The binder covers a mostly helical patch on a profilin from the fungal group Agaricomycotina, bringing together residues from near both ends of the target chain. It is a nanobody of 125 residues, numbered sequentially rather than by an antibody scheme. All structures and binding outcomes here are computed, and none has been measured.

Target sequence: MSWQTYVDNNLVGSGKVSKAAIIGQSGGVWAASPGYNLSPAEQKAIVNAFTNPAETQANGVRLAGQKFFVLSVDVLTGQILGKKGADGCTIIKTKQAVLVTEYKAPIQHPESVPVVVSVADYLKSVNY

Starting nanobody: QVQLVESGGGLVQAGGSLRLACIASGRTAYIKIMAWFRQAPGKEREFVAAIELKGGTTYYGESVKGRFTISRDNAKNTVYLQMNRLKPEDTAVYFCAAGIVPGYSFRKPEGYNFWGQGTQVTVSS

Backbone model:
Amino acid sequence: MSWQTYVDNNLVGSGKVSKAAIIGQSGGVWAASPGYNLSPAEQKAIVNAFTNPAETQANGVRLAGQKFFVLSVDVLTGQILGKKGADGCTIIKTKQAVLVTEYKAPIQHPESVPVVVSVADYLKSVNY
Amino acid sequence: QVQLVESGGGLVQAGGSLRLACIASGRTAYIKIMAWFRQAPGKEREFVAAIELKGGTTYYGESVKGRFTISRDNAKNTVYLQMNRLKPEDTAVYFCAAGIVPGYSFRKPEGYNFWGQGTQVTVSS
Repeated sequence: MSWQTYVDNNLVGSGKVSKAAIIGQSGGVWAASPGYNLSPAEQKAIVNAFTNPAETQANGVRLAGQKFFVLSVDVLTGQILGKKGADGCTIIKTKQAVLVTEYKAPIQHPESVPVVVSVADYLKSVNY
Repeated sequence: QVQLVESGGGLVQAGGSLRLACIASGRTAYIKIMAWFRQAPGKEREFVAAIELKGGTTYYGESVKGRFTISRDNAKNTVYLQMNRLKPEDTAVYFCAAGIVPGYSFRKPEGYNFWGQGTQVTVSS
């Protein structure tokens, strides 16, 4: 199973995620949906977003040049939920990676989050 | 890792019945959906049936709806396919599949992460 398969089939292919990337916590993009370009600065900020949750919630996160308002940072589950108007994002930290996902209206977090959690939980169980 | 082992295939007369079983082992707590696909010689894999493990929602391909029933044993990570009123066109290798994501893409083989080796079902006229 390639990293791109998780992005294309399990995340985007679910119909509940419009864009996705898997980035390494030590750097690098392991996979990304076509045209979804997270800059090196964005990657570093995403990896570090869990270190100071109050700061992250106050400042938001930037994904592919677009700022999302952060609704919550849950350091115990390693989850960030964000909004940009009717669109949103779900960012989940695993052991070695971070899943970075977006959805577009009419999808909302209750539909998108279970997909991202399912992939993250499996990757954690196999030590990624 | 998840391993899937199918059983119950065989030769059966048209109009007859068979019951297939698929036993999942390994990291099965992370499986959200299980399904059956089939493949006749020279054809693409065809969706047969799926069951979501939470809530038990079932889905069927049009060619088998009303004749086949997918079910599960909650205690044993086992999914069954009861195949009734079998026709010669049901002849195929039947594959069990399991996915780690809820069944939003249940009809497509790409929605599934683990596959069994398949079991042959042959329906004679």

At the start, the binder's CDR1 loop sets R27 and Y30 against the target helix carrying D121, Y122 and S125. In CDR3, I100 and F114 also meet target Y122, while V101, Y104, S105 and N113 reach the target's N-terminal region. Each design modifies the running best and is compared with it.

## Design 1: position 113

What does N to Q at position 113, in CDR3, do?

Result: Computed binding is about level, so the starting design stays. The longer amide keeps the contact with target M1 and the hydrogen bond to N10. Elsewhere, binder Y104 gains hydrogen bonds to the target backbone while S105 loses its own.

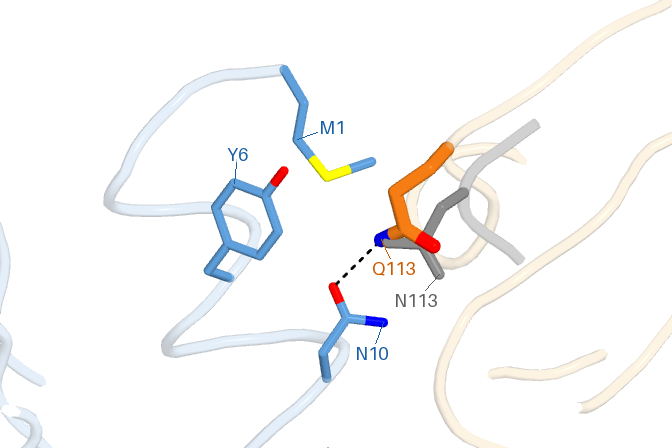
N to Q at position 113 beside target M1, Y6 and N10, with the old side chain gray, the new one orange and target residues blue. Only one of the repeated predictions is pictured each time, with dashes for its possible hydrogen bonds; only those that persist from model to model count as bonds in the text.

## Design 2: positions 103 and 110

How do G to T at position 103 and E to Q at position 110, both in CDR3, fare together?

Result: The pair comes out ahead in the prediction and becomes the running best. T103 brushes target G13 and S14, where glycine made no lasting contact. E110 only grazed target N9, whereas the uncharged Q110 hydrogen-bonds to it through its own backbone. Neither substitution can be credited alone.

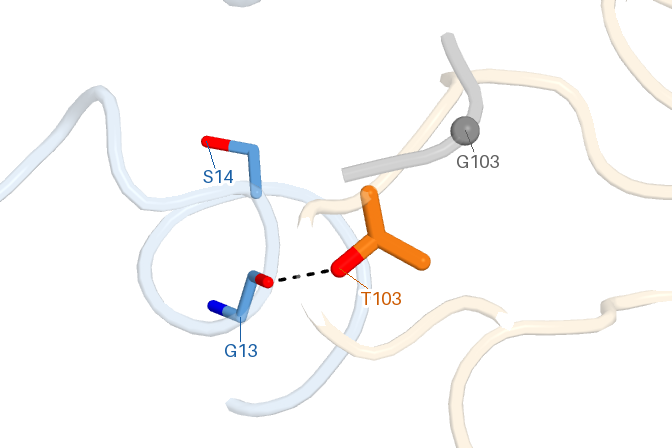
G to T at position 103 near target G13 and S14, with the old binder overlaid on the new pose.

## Design 3: position 113

With T103 and Q110 in place, what does N to Q at position 113 do?

Result: Computed binding goes down sharply. Q113 keeps target M1 and N10 and adds Y6, but binder R27, I100 and V101 each lose some packing. The extra length may unsettle this version of the loop.

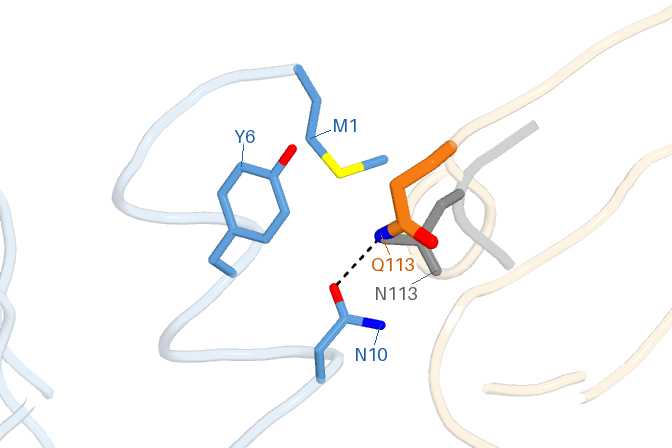
N to Q at position 113 with target M1, Y6 and N10.

## Design 4: position 30

What happens with Y to H at position 30, in CDR1?

Result: It is predicted to bind far worse. Histidine rests against target D121, Y122 and S125, as tyrosine did, and adds a hydrogen bond to S125. Its smaller, more polar ring may cover this helix less well.

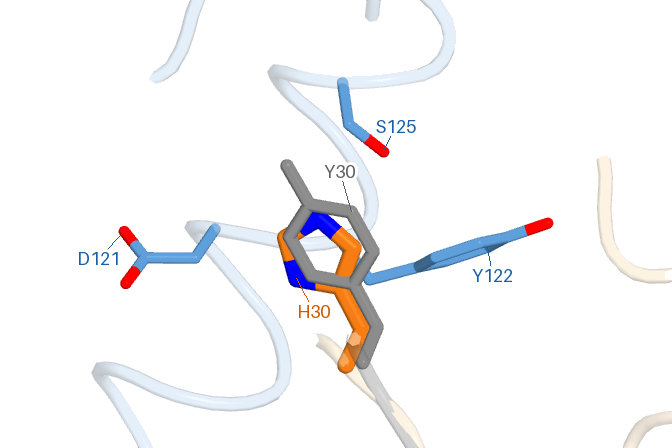
Y to H at position 30 with target D121, Y122 and S125.

## Design 5: position 113

How does N to I at position 113 compare?

Result: This is a large predicted loss. Isoleucine still touches target M1, but its hydrocarbon side chain cannot hydrogen-bond to N10. Binder I100 also slips away from target Y6 and N10, suggesting that asparagine helps seat the loop.

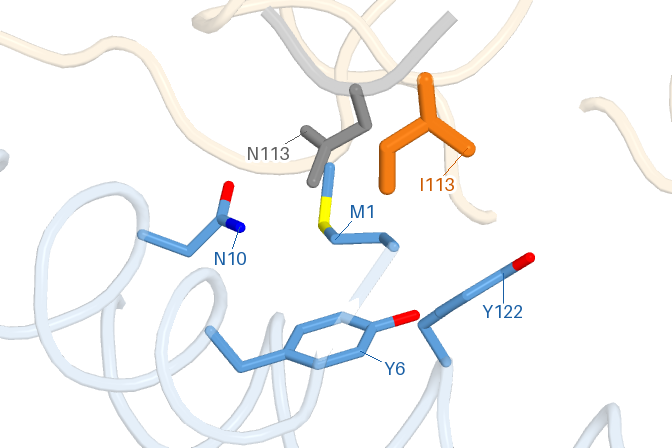
N to I at position 113 with target M1, Y6, N10 and Y122.

## Design 6: positions 30 and 105

What if Y to H at position 30 is combined with S to R at position 105, in CDR3?

Result: The design comes out behind in the prediction. H30 again keeps tyrosine's contacts and bonds to target S125. Serine only skimmed target G13, and the longer arginine also skims D8 and N9. The loss is smaller than with H30 alone, though these faint contacts hardly explain why.

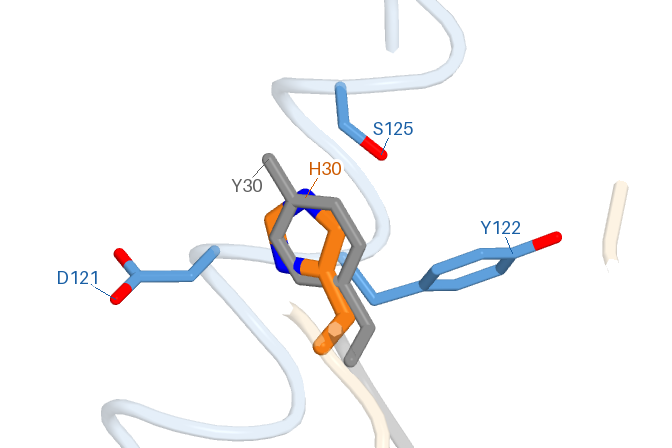
Y to H at position 30 against target D121, Y122 and S125.

## Design 7: position 114

What follows from F to R at position 114, in CDR3?

Result: Computed binding falls steeply, and the binder can no longer be placed reliably. Phenylalanine lay against target Y122, and a flexible, charged side chain is probably a poor replacement for that nonpolar ring.

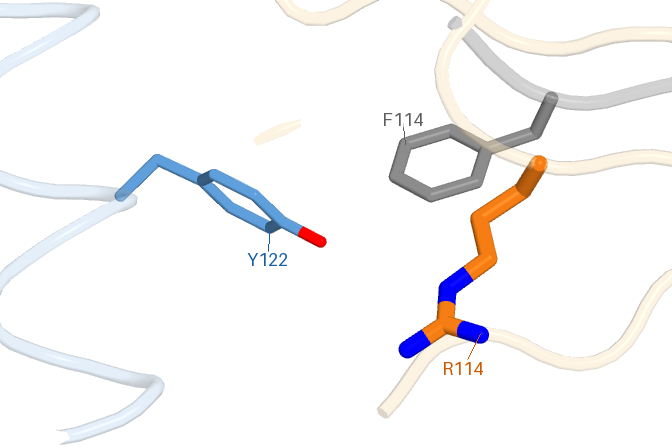
F to R at position 114 with target Y122.

## Design 8: position 104

How does Y to L at position 104, in CDR3, fare?

Result: A predicted gain makes this the running best. Leucine keeps tyrosine's contacts with target S14 and G15, and its backbone now hydrogen-bonds to that of G13. The smaller side chain may let the loop settle closer where the target helix ends.

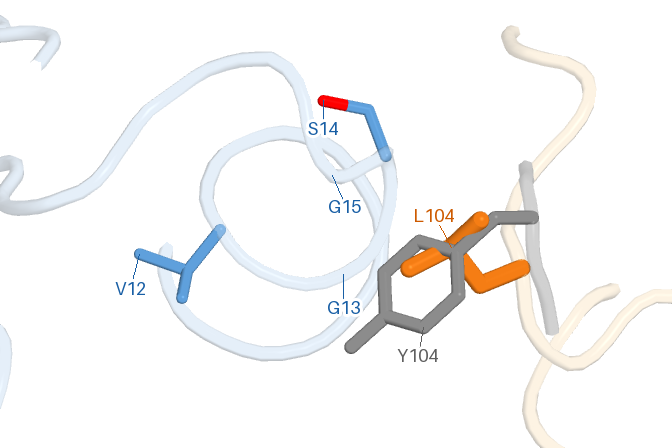
Y to L at position 104 with target V12, G13, S14 and G15.

## Design 9: position 113

With L104 carried forward, what does N to Q at position 113 do?

Result: It is predicted to bind worse. Target M1 and N10 remain engaged, and the backbone of binder G111 gains a hydrogen bond to N10. However, binder I100 loses target N10, T103 loses G13, and Q110 loses its bond to N9. Again, the cost seems to fall on the rest of the loop.

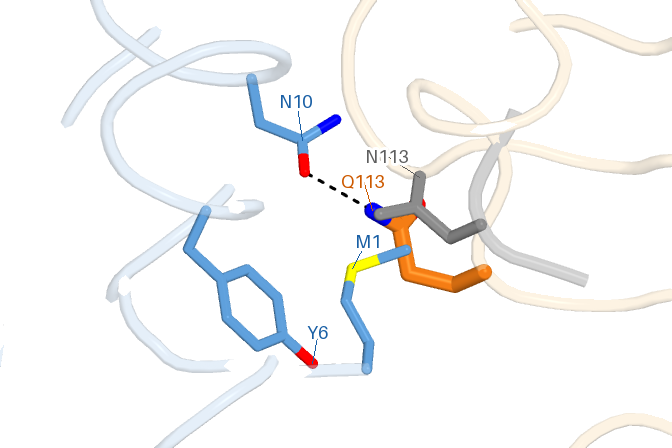
N to Q at position 113 near target M1, Y6 and N10.

## Design 10: position 111

What does G to S at position 111, in CDR3, change?

Result: The design lands far behind in the prediction. Glycine had no persistent target contact and serine merely grazes N10, so contacts do not explain the drop. The loop may need a backbone shape that glycine adopts more easily.

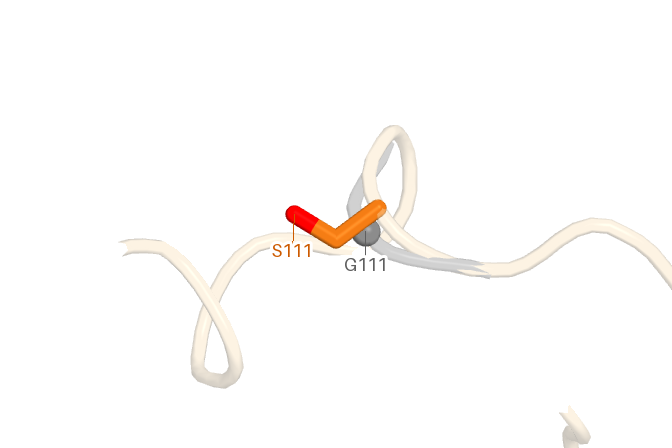
G to S at position 111, with no target residue close enough to draw.

## Design 11: position 105

How does S to R at position 105 do alone?

Result: Computed binding goes down. Serine makes no consistent target contact in the running best, while arginine hydrogen-bonds to N9. That bond may not repay the cost of pinning down a long, flexible side chain.

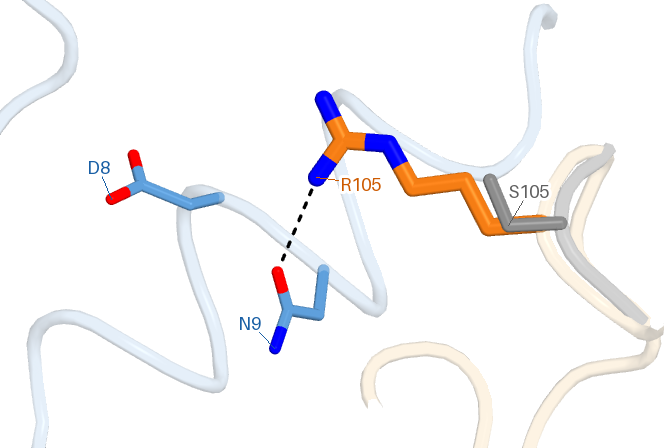
S to R at position 105 with target D8 and N9.

## Design 12: positions 111 and 113

What about G to S at position 111 together with N to Q at position 113?

Result: The combination is a predicted loss, though a smaller one than S111 alone. S111 hydrogen-bonds to target N9 and N10, Q113 adds Y6 to its partners, and binder T103 bonds to the target backbone. Yet binder R27, I100 and T103 each give up packing, which the new bonds apparently do not offset.

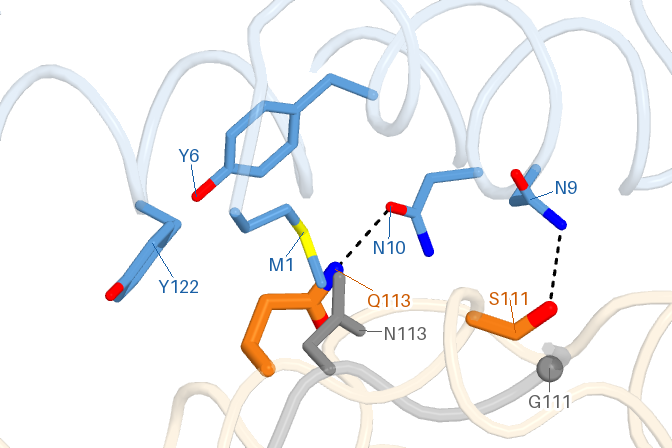
N to Q at position 113 and G to S at position 111, with target M1, Y6, N9, N10 and Y122.

## Design 13: position 30

What is the effect of Y to D at position 30?

Result: The design is predicted to bind much worse, and its placement becomes uncertain. Aspartate removes the ring that covered target D121, Y122 and S125, and could put a negative charge beside D121. As with histidine, the loss suggests that a large ring matters here.

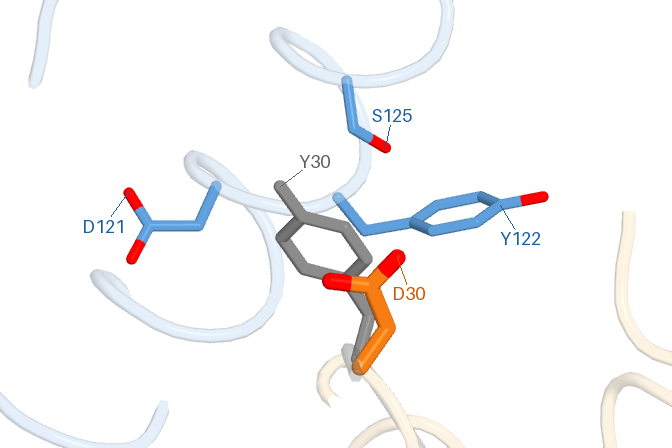
Y to D at position 30 with target D121, Y122 and S125.

## Design 14: position 112

How does Y to T at position 112, in CDR3, turn out?

Result: Computed binding drops a long way. Tyrosine only brushed target M1, and threonine loses even that. Binder S105 gains a hydrogen bond to the backbone of target N9, while T103 leaves G13. These shifts explain little, so the ring may instead support the loop's fold.

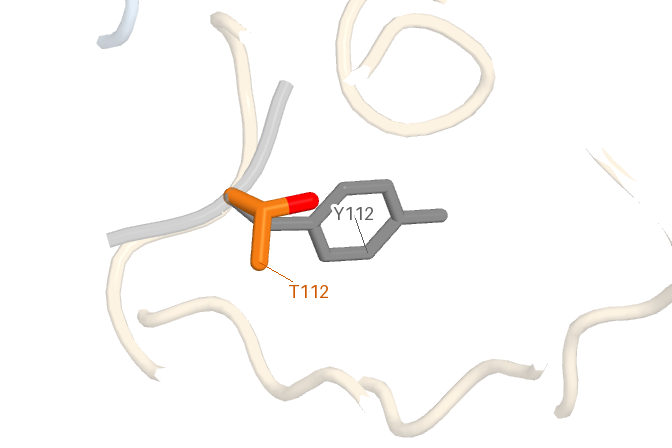
Y to T at position 112, with no target residue near enough to show.

## Design 15: position 114

What happens with F to Y at position 114?

Result: The predicted loss is large, and no dependable binding arrangement emerges. Tyrosine only adds a hydroxyl to the ring that met target Y122. Taken with the arginine result, this suggests a site intolerant of extra length or polarity.

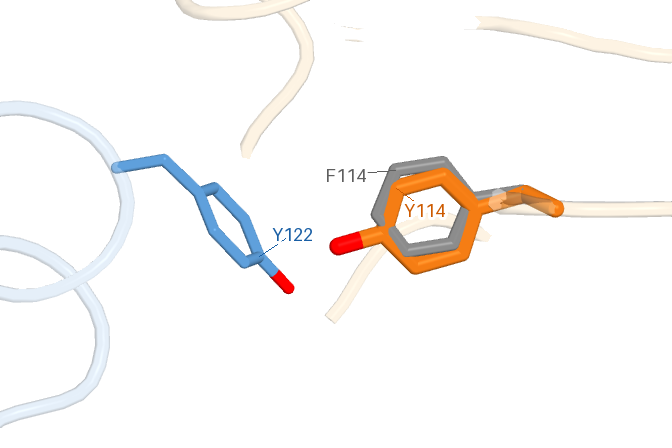
F to Y at position 114 beside target Y122, with the variant overlaid on the earlier design's pose.

## Design 16: position 102

What does P to V at position 102, in CDR3, bring?

Result: It comes out ahead in the prediction and becomes the running best. Valine, like proline, only grazes target S14, but neighbouring binder V101 gains contact with target N10. Removing proline's backbone constraint may let the loop fit better.

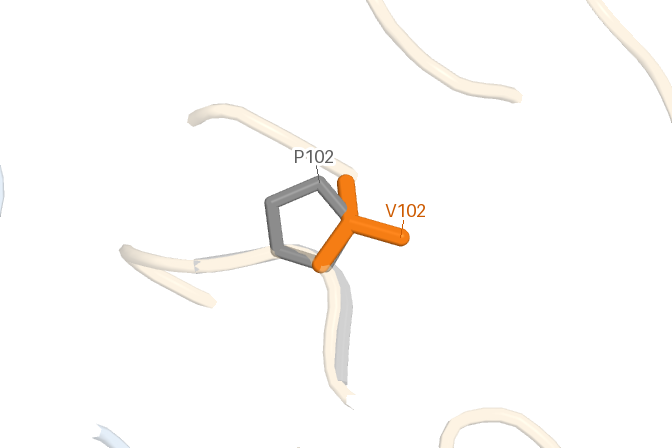
P to V at position 102, with no target residue within drawing range.

## The overall best

Design 16 carries V102, T103, L104 and Q110. It is predicted to bind far better than the starting nanobody, and its interface is modelled with confidence.

Final nanobody: QVQLVESGGGLVQAGGSLRLACIASGRTAYIKIMAWFRQAPGKEREFVAAIELKGGTTYYGESVKGRFTISRDNAKNTVYLQMNRLKPEDTAVYFCAAGIVVTLSFRKPQGYNFWGQGTQVTVSS

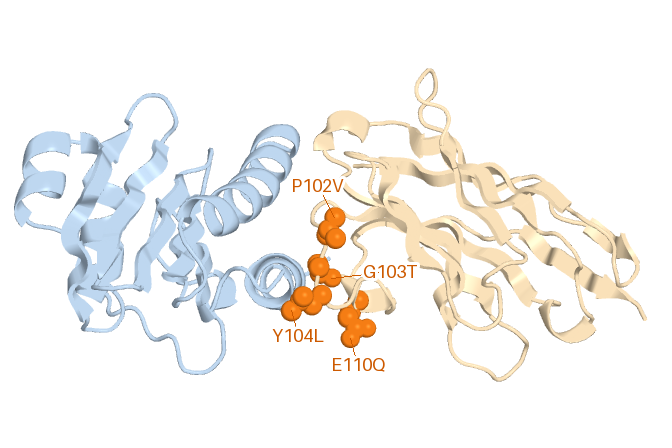
The whole final complex, with the target pale blue, the binder pale orange and side chains that differ from the start as orange spheres.

## What this target wants

Target Y122 is a hub, touched by binder R27, Y30, I100 and F114. The predictions favor tyrosine at 30 and phenylalanine at 114, even over close aromatic relatives. Nonpolar I100 and V101, which were never varied, span the two helices through target Y6, N10, V115 and V119.

Along the target's N-terminal region, the predictions favor the short amide N113 for bonding to N10, and leucine at 104 against S14 and G15. They also prefer valine to proline at 102, and T103 with Q110 as a pair.

They argue against replacing G111 or Y112 with the small polar residues tried, although neither makes much target contact, and against arginine at 105 or glutamine or isoleucine at 113. An added hydrogen bond is not enough here, since several designs gain one and still lose computed binding.